Engineer: The target is Orf147a protein from Solanum: MRGDREKVEWRKLIWSNYGAPKWLFILYLALNRRLSTKDRMAKWGVTSNLTCPLCQVEDEDIDHLFFACMFTAGIWKKLLAWQGIQRTGGKWHEEVQWVTTHMKSNTSKANVYRMVMAGTIYHVWIERNNRIFQFKQRNEEFMIRHIIRDVHGRGTHYGKIGNRLQELNVYP

The starting design is a 76-residue minibinder: EKFKDIENIEFKILFLEKSLHMDEEFVKKLLKNKEGREFFSEFLDDIEKFVKFYLKKKGEKSEKNIEDGLKFIEKD

Predicted starting complex, target first:
């Protein structure tokens, strides 16, 4: 009963989101726990190394990536603060529950939050892949500024949130 | 036969995986593994479900072919 309601409630996180379709596809996979994280790849026999490439400390699964990992937690906390939200991120189910509870509305603030969340999940996933497959890495500050830049770049096309994005303080 | 249908879609998945910055050789290695091929079958199903889910909200017909959906995701 409770699990069925949670699935229904996250639909708006996808349907009412100004993020790029590519961002929303990765978010959709995350919501359904179908990202090809290392815990899953090990079950397929294609990797024996479970260590998260972002923090190099703990094993990777979806709860680690979003957002128990010290690298991704740092990024997410600063992006929340940028929006004026004072909270520390948690594990994946906690983050989904929080957004579906507190950022459900069609206000500019809620729409920006959902868009930033989608952009963050996408760029974290891409950075994780870059480190594993491309032998490239970017630090936390680069990631934060890149996410903010991409959100602004898309957001200016939507009058409902463009003015809100202009009002947000420059990332410290 | 089913494998044959998967191979036609595999070119599109490999293209998307390149767009997501995954190594082509790793994707090919995964496709040689039974569990890896099952994952890609599920991945194709996920693409189709997502495209239908997303396009339904935009008021577009859910009958759009999967190739148009893949291009939609790719163009971000």
């Amino acid at each position: 009963m409770r699990g069925d309601r949670e699935k229904v409630e996250w639909r708006k996180l996808i349907w009412s989101n100004y993020g790029a379709p590519k961002w929303l596809f990765i978010l959709y996979l995350a919501l359904n726990r179908r990202l090809s994280t290392k815990d899953r790849m090990a079950k397929w026999g294609v990797t024996s190394n479970l260590t998260c490439p972002l923090c190099q400390v703990e094993d990777e699964d979806i709860d680690h990536l979003f957002f128990a990992c010290m690298f991704t937690a740092g990024i997410w906390k600063k992006l929340l603060a940028w929006q004026g939200i004072q909270r520390t991120g948690g594990k994946w189910h906690e983050e989904v529950q929080w957004v579906t509870t507190h950022m459900k509305s069609n206000t500019s603030k809620a729409n920006v939050y959902r868009m930033v969340m989608a952009g963050t999940i996408y760029h974290v996933w891409i950075e994780r892949n870059n480190r594993i497959f491309q032998f490239k890495q970017r630090n936390e500050e680069f990631m934060i500024r890149h996410i903010i830049r991409d959100v602004h770049g898309r957001g200016t096309h939507y009058g409902k949130i463009g003015n809100r994005l202009q009002e947000l303080n420059v990332y410290p | 036969e089913k494998f044959k249908d998967i191979e036609n879609i595999e070119f599109k998945i490999l293209f998307l995986e390149k767009s997501l910055h995954m190594d082509e050789e790793f994707v090919k290695k995964l496709l040689k593994n039974k569990e890896g091929r099952e994952f890609f079958s599920e991945f194709l199903d996920d693409i189709e479900k997502f495209v239908k889910f997303y396009l339904k909200k935009k008021g577009e017909k859910s009958e759009k072919n999967i190739e148009d959906g893949l291009k939609f995701i790719e163009k971000d």

Where does it sit?

Analyst: On a mostly helical target surface, with hydrophobic Trp15, Pro21, Phe25, Trp44 and Phe133 and charged Arg34. Every structure and binding effect here is a computed estimate, not a measurement. Mutations are always in the binder, and the residues they contact are the target's.

Engineer: Take leucine 30 to tyrosine and lysine 49 to histidine. Leu30, in helix 2, rests on Trp44 and Val46; Lys49, in helix 3, grazes Tyr28. Is the mutant predicted to lose or gain affinity?

Analyst: It loses predicted affinity. Both new residues keep the old partners, so the contacts don't explain why.

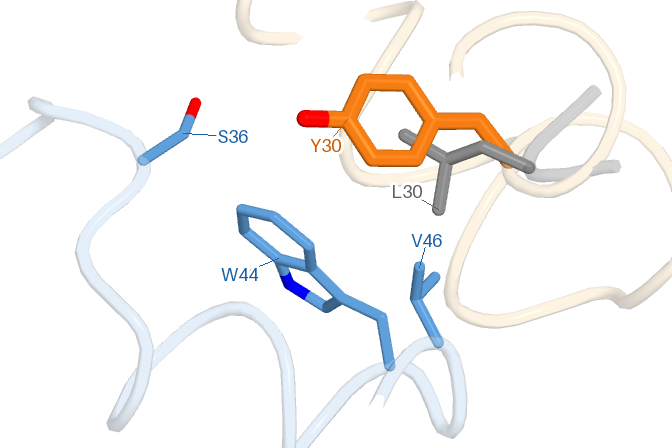
Leucine 30 to tyrosine near Trp44 and Val46, with the old side chain gray, the new orange and target residues blue. Each close-up shows one of several predicted models, with close polar atoms joined by dashes; the discussion ignores those that don't recur across predictions.

Engineer: In helix 3, Phe43 touches Phe25, and Phe50 touches Leu24, Phe25 and Tyr28. Is weaker binding predicted for phenylalanine 43 to tryptophan with phenylalanine 50 to tryptophan?

Analyst: Yes, weaker binding is predicted. Both tryptophans hydrogen-bond to the target's backbone, but position 43 leaves Phe25 and position 50 leaves Tyr28. The larger rings may shift the helix's seating.

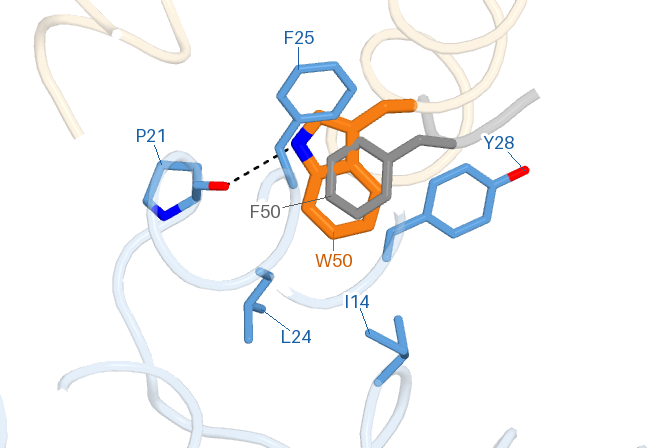
Phenylalanine 50 to tryptophan near target Pro21, Leu24 and Phe25.

Engineer: Leu30 meets Trp44 and Val46, and Glu42 in helix 3 pairs with Arg34. Do leucine 30 to lysine and glutamate 42 to threonine push computed affinity up or down?

Analyst: Down, by prediction. Lys30 hydrogen-bonds to Val46's backbone but abandons Trp44, as do binder Asn33 and Glu35, and threonine cannot keep the salt bridge. Either loss could matter.

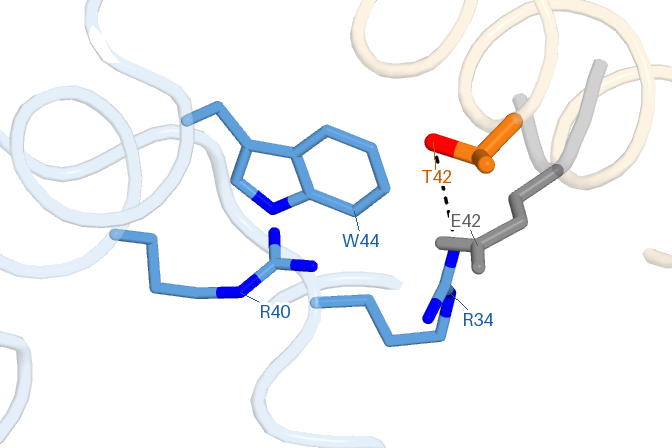
Glutamate 42 to threonine near target Arg34 and Arg40.

Engineer: Phe39, in helix 3, lies against Ser36 and Trp44, and terminal Asp76 against Ala20 and Pro21. Is phenylalanine 39 to aspartate with aspartate 76 to asparagine a loss or a gain?

Analyst: A predicted loss. Asp39 hydrogen-bonds to Trp44, and Asn76's backbone to Arg154. Those bonds may not repay the missing aromatic surface, though neither mutation is isolated.

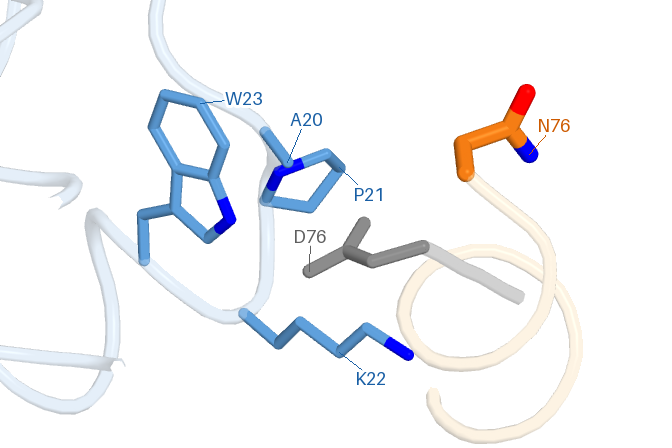
Aspartate 76 to asparagine near target Ala20 and Pro21.

Engineer: Is leucine 30 to lysine, at the Trp44 and Val46 patch, predicted to weaken binding alongside lysine 49 to arginine, at the edge of Tyr28?

Analyst: Yes, that is expected. Lys30 again loses Trp44, and Arg49 approaches the likewise positive Arg34. Poorer packing and repulsion are both plausible causes.

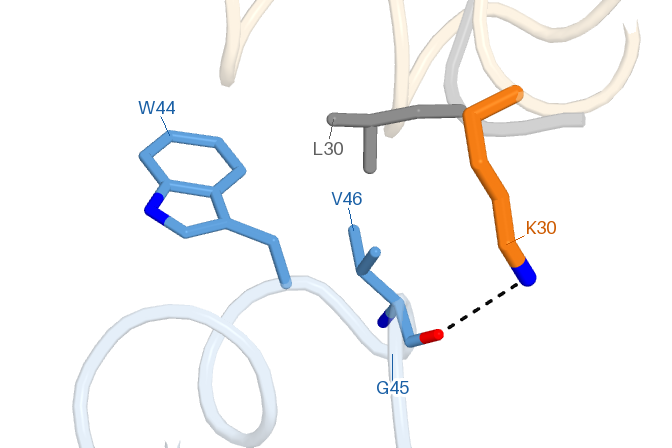
Leucine 30 to lysine near target Trp44 and Val46.

Engineer: Phe53, in helix 3, contacts Arg11, Ile14 and Trp15; Asp76 contacts Ala20 and Pro21. Which way do phenylalanine 53 to lysine and aspartate 76 to histidine push predicted affinity?

Analyst: Up, in the model, making this the running best. Lys53 keeps Trp15 despite nearby positive Arg11, and His76 keeps Pro21. The benefit may be indirect: binder Asn33, Phe43 and Asp46 gain contacts with Val46, Leu29 and Tyr28, respectively.

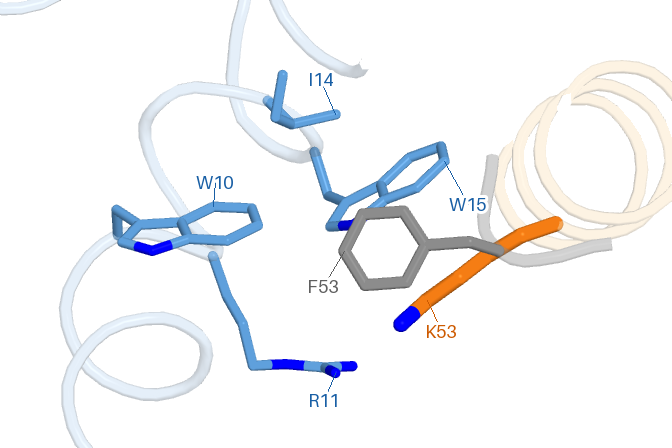
Phenylalanine 53 to lysine near target Arg11 and Trp15.

Engineer: Keeping those, take phenylalanine 43 to valine and isoleucine 47 to phenylalanine. Both old residues touch Phe25 from helix 3, and Phe43 also touches Leu29. Does modelled affinity fall or rise?

Analyst: Predicted affinity rises greatly, and both mutations join the running best. Their partners stay the same, while in helix 1 binder Ser19 reaches Phe25, and Leu20 gains Leu29 and a backbone hydrogen bond to Trp125. Moving the ring one helical turn may let both helices settle better.

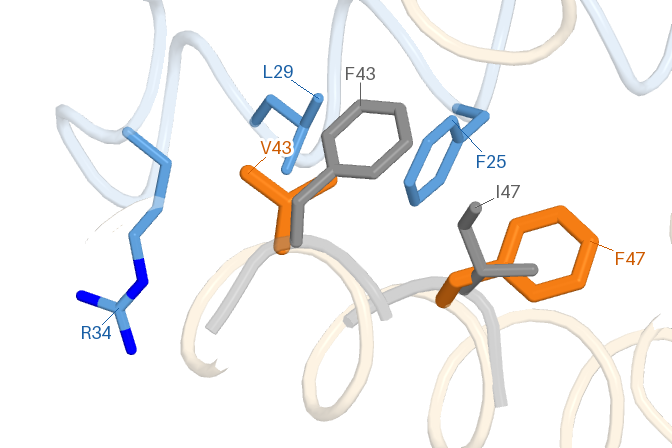
Phenylalanine 43 to valine and isoleucine 47 to phenylalanine near target Phe25 and Leu29.

Engineer: In helix 3, Lys49 brushes Tyr28 and Lys58 has no lasting partner. Is the mutant with lysine 49 to aspartate and lysine 58 to arginine predicted to bind less well than the running best?

Analyst: No, comparable binding is expected, so neither mutation is kept. Asp49 hydrogen-bonds to Tyr28, perhaps merely replacing bonds to water.

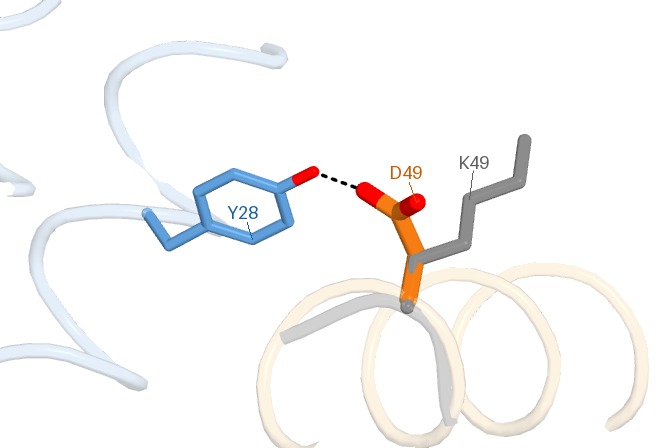
Lysine 49 to aspartate near target Tyr28.

Engineer: Lys57 in helix 3 leans on Trp15, and Phe72 in helix 4 on Pro21. Do lysine 57 to phenylalanine and phenylalanine 72 to leucine move computed affinity up or down?

Analyst: Neither direction, the prediction suggests. Both contacts persist, so these spots may accept various nonpolar surfaces, including lysine's stem.

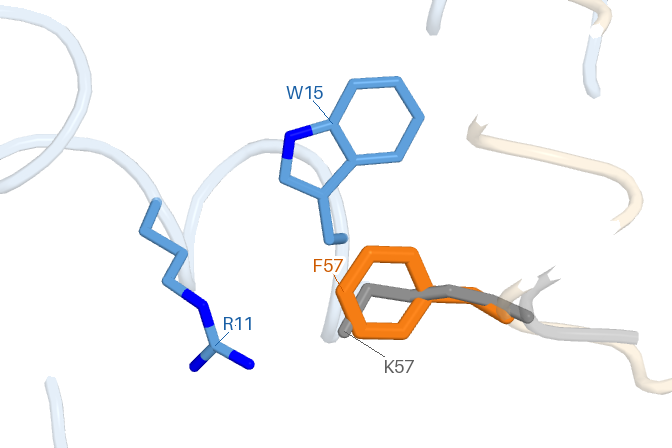
Lysine 57 to phenylalanine near target Arg11 and Trp15.

Engineer: In the loop after helix 1, Met22 skims Ser36 and Phe133, and Asp23 rests on Phe133. Is methionine 22 to leucine with aspartate 23 to proline expected to lose or gain affinity?

Analyst: Neither gain nor loss is predicted. Both new residues lie against Phe133, which apparently tolerates different neighbours.

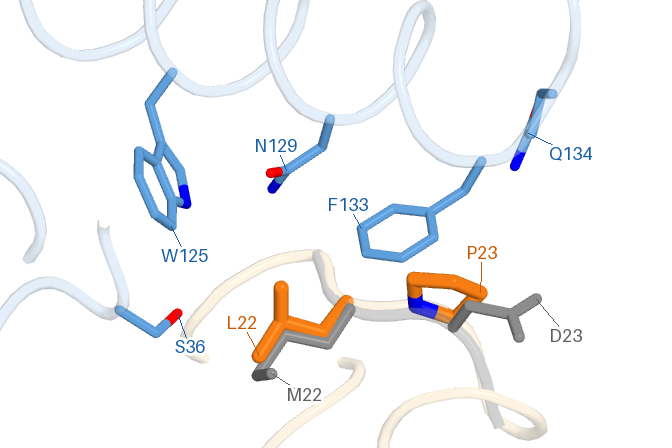
Methionine 22 to leucine and aspartate 23 to proline near target Phe133.

Engineer: His21, in that loop, touches Tyr122 and Ile126, and its backbone bonds to Asn129. Would histidine 21 to tyrosine, with aspartate 23 to proline beside Phe133, weaken predicted binding?

Analyst: No, similar binding is expected. Tyr21 trades Tyr122 for a hydrogen bond to Asn130, and Pro23 keeps Phe133. The preserved backbone bond may matter more than the side chain.

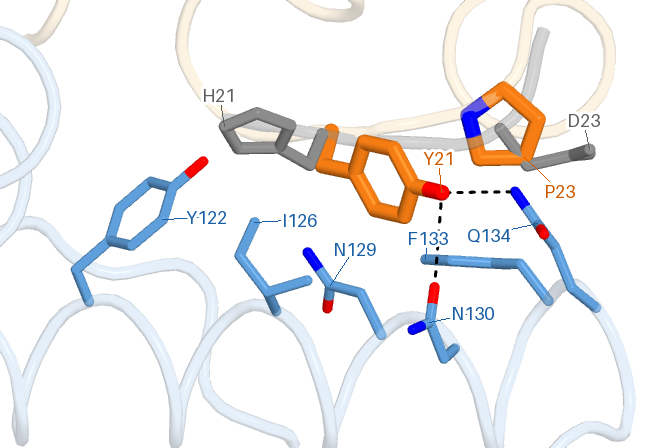
Histidine 21 to tyrosine and aspartate 23 to proline near target Ile126, Asn129 and Phe133.

Engineer: Leu30 covers Trp44 and Val46; Tyr54, in helix 3, covers Pro21 and Leu24. Where do leucine 30 to valine and tyrosine 54 to glutamine send predicted affinity?

Analyst: Down, as modelled. Val30 retains its partners, while Gln54 leaves its own for Trp15. Both mutations shed hydrophobic surface, which may be the cost.

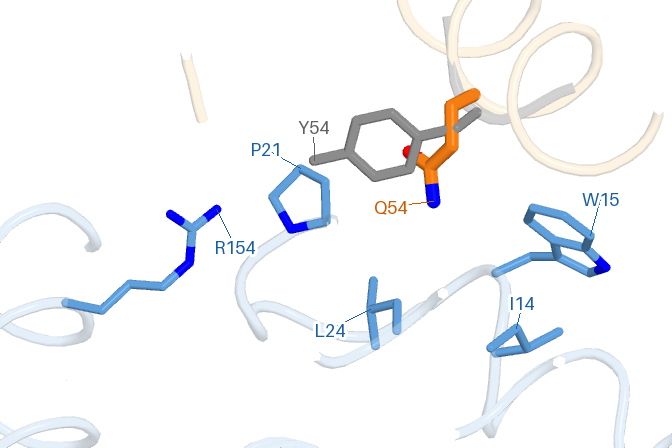
Tyrosine 54 to glutamine near target Trp15, Pro21 and Leu24.

Engineer: Ile9, in helix 1, makes no stable target contact. Asp46, in helix 3, touches Tyr28 and Leu29 and pairs with Arg34. Is isoleucine 9 to aspartate with aspartate 46 to glycine a loss or a gain?

Analyst: Neither, by prediction. Gly46 hardly reaches the target, but binder Asp45 takes over the Arg34 salt bridge, possibly compensating.

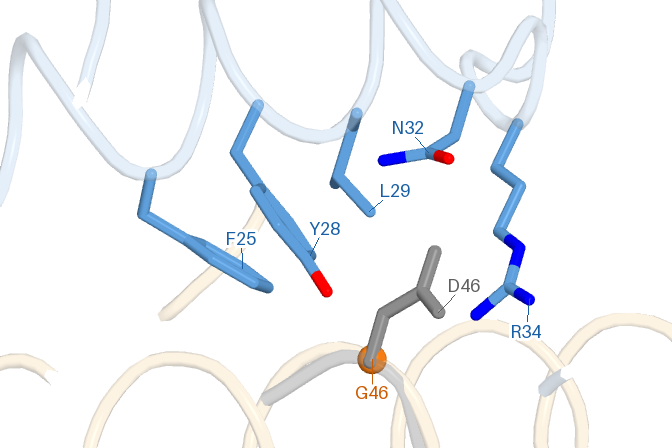
Aspartate 46 to glycine near target Tyr28, Leu29 and Arg34.

Engineer: His21 sits against Tyr122 and Ile126, and Phe39 against Ser36 and Trp44. Is weaker binding expected from histidine 21 to tyrosine with phenylalanine 39 to aspartate?

Analyst: Yes, far weaker binding is predicted. Tyr21 hydrogen-bonds to Tyr122 and Asp39 pairs with Arg40, but binder Leu20, Leu30 and Val43 lose their packing against Trp125, Val46 and Phe25. Since Tyr21 is tolerated in another mutant, Asp39 is the likelier cause.

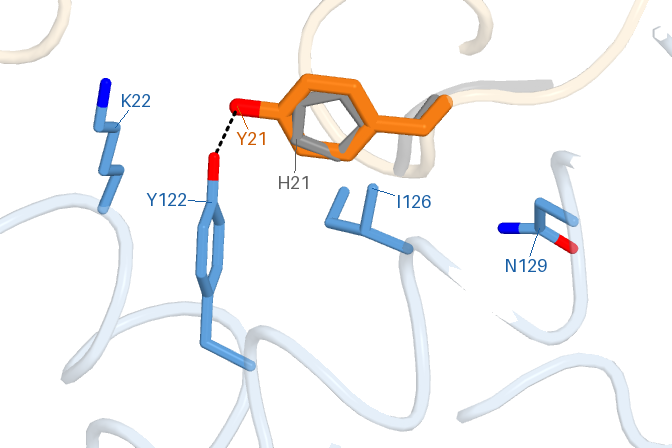
Histidine 21 to tyrosine near target Tyr122, Ile126 and Asn129.

Engineer: Combine phenylalanine 39 to aspartate, at Ser36 and Trp44, with lysine 53 to glutamate, at Trp15. Does computed affinity go up or down?

Analyst: Far down, in the prediction. Asp39 and Glu53 form salt bridges with Arg40 and Arg11, yet the same hydrophobic contacts vanish. That repetition suggests Phe39 helps seat the wider interface.

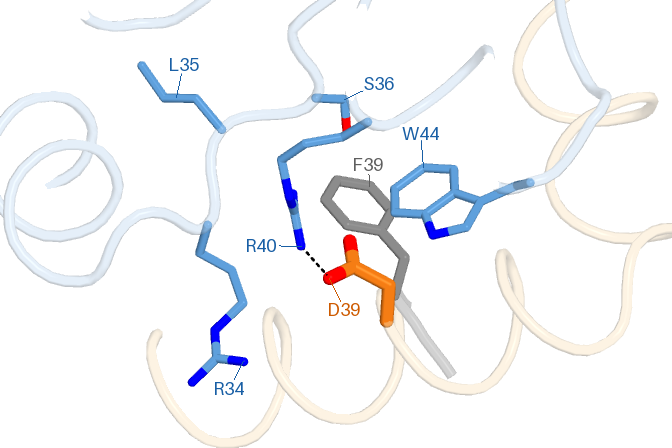
Phenylalanine 39 to aspartate near target Ser36, Arg40 and Trp44.

Engineer: Which design is best overall?

Analyst: The one carrying Val43, Phe47, Lys53 and His76, predicted to bind far better than the start, with a confidently modelled interface: EKFKDIENIEFKILFLEKSLHMDEEFVKKLLKNKEGREFFSEVLDDFEKFVKKYLKKKGEKSEKNIEDGLKFIEKH

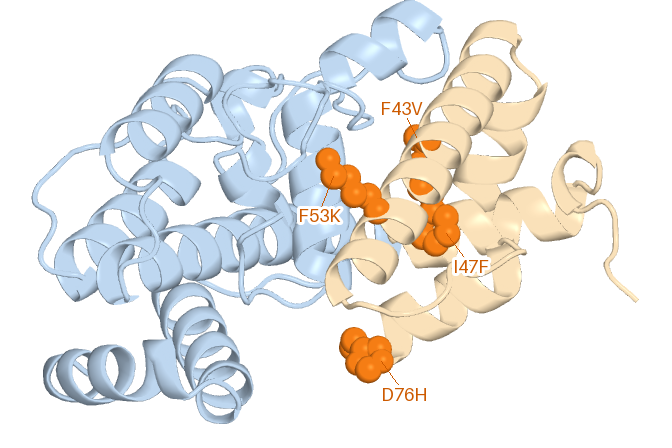
The final complex, with the target pale blue, the binder pale orange and side chains changed from the start as orange spheres.

Engineer: What does this target want from a binder?

Analyst: The predictions favor well-fitted hydrophobic packing. Over target Phe25, they prefer small Val43 paired with aromatic Phe47, with Leu20 and Phe50 alongside. They favor Leu30 and aromatic Phe39 against target Trp44, Tyr54 against Pro21 and Leu24, and Lys53 with His76 as a pair. The best model also keeps an acidic side chain near target Arg34 and backbone hydrogen bonds to Asn129.

They disfavor mutants with aspartate at binder position 39, lysine at 30, or tryptophans at both 43 and 50. Added hydrogen bonds and salt bridges do not appear to make up for disrupted hydrophobic packing.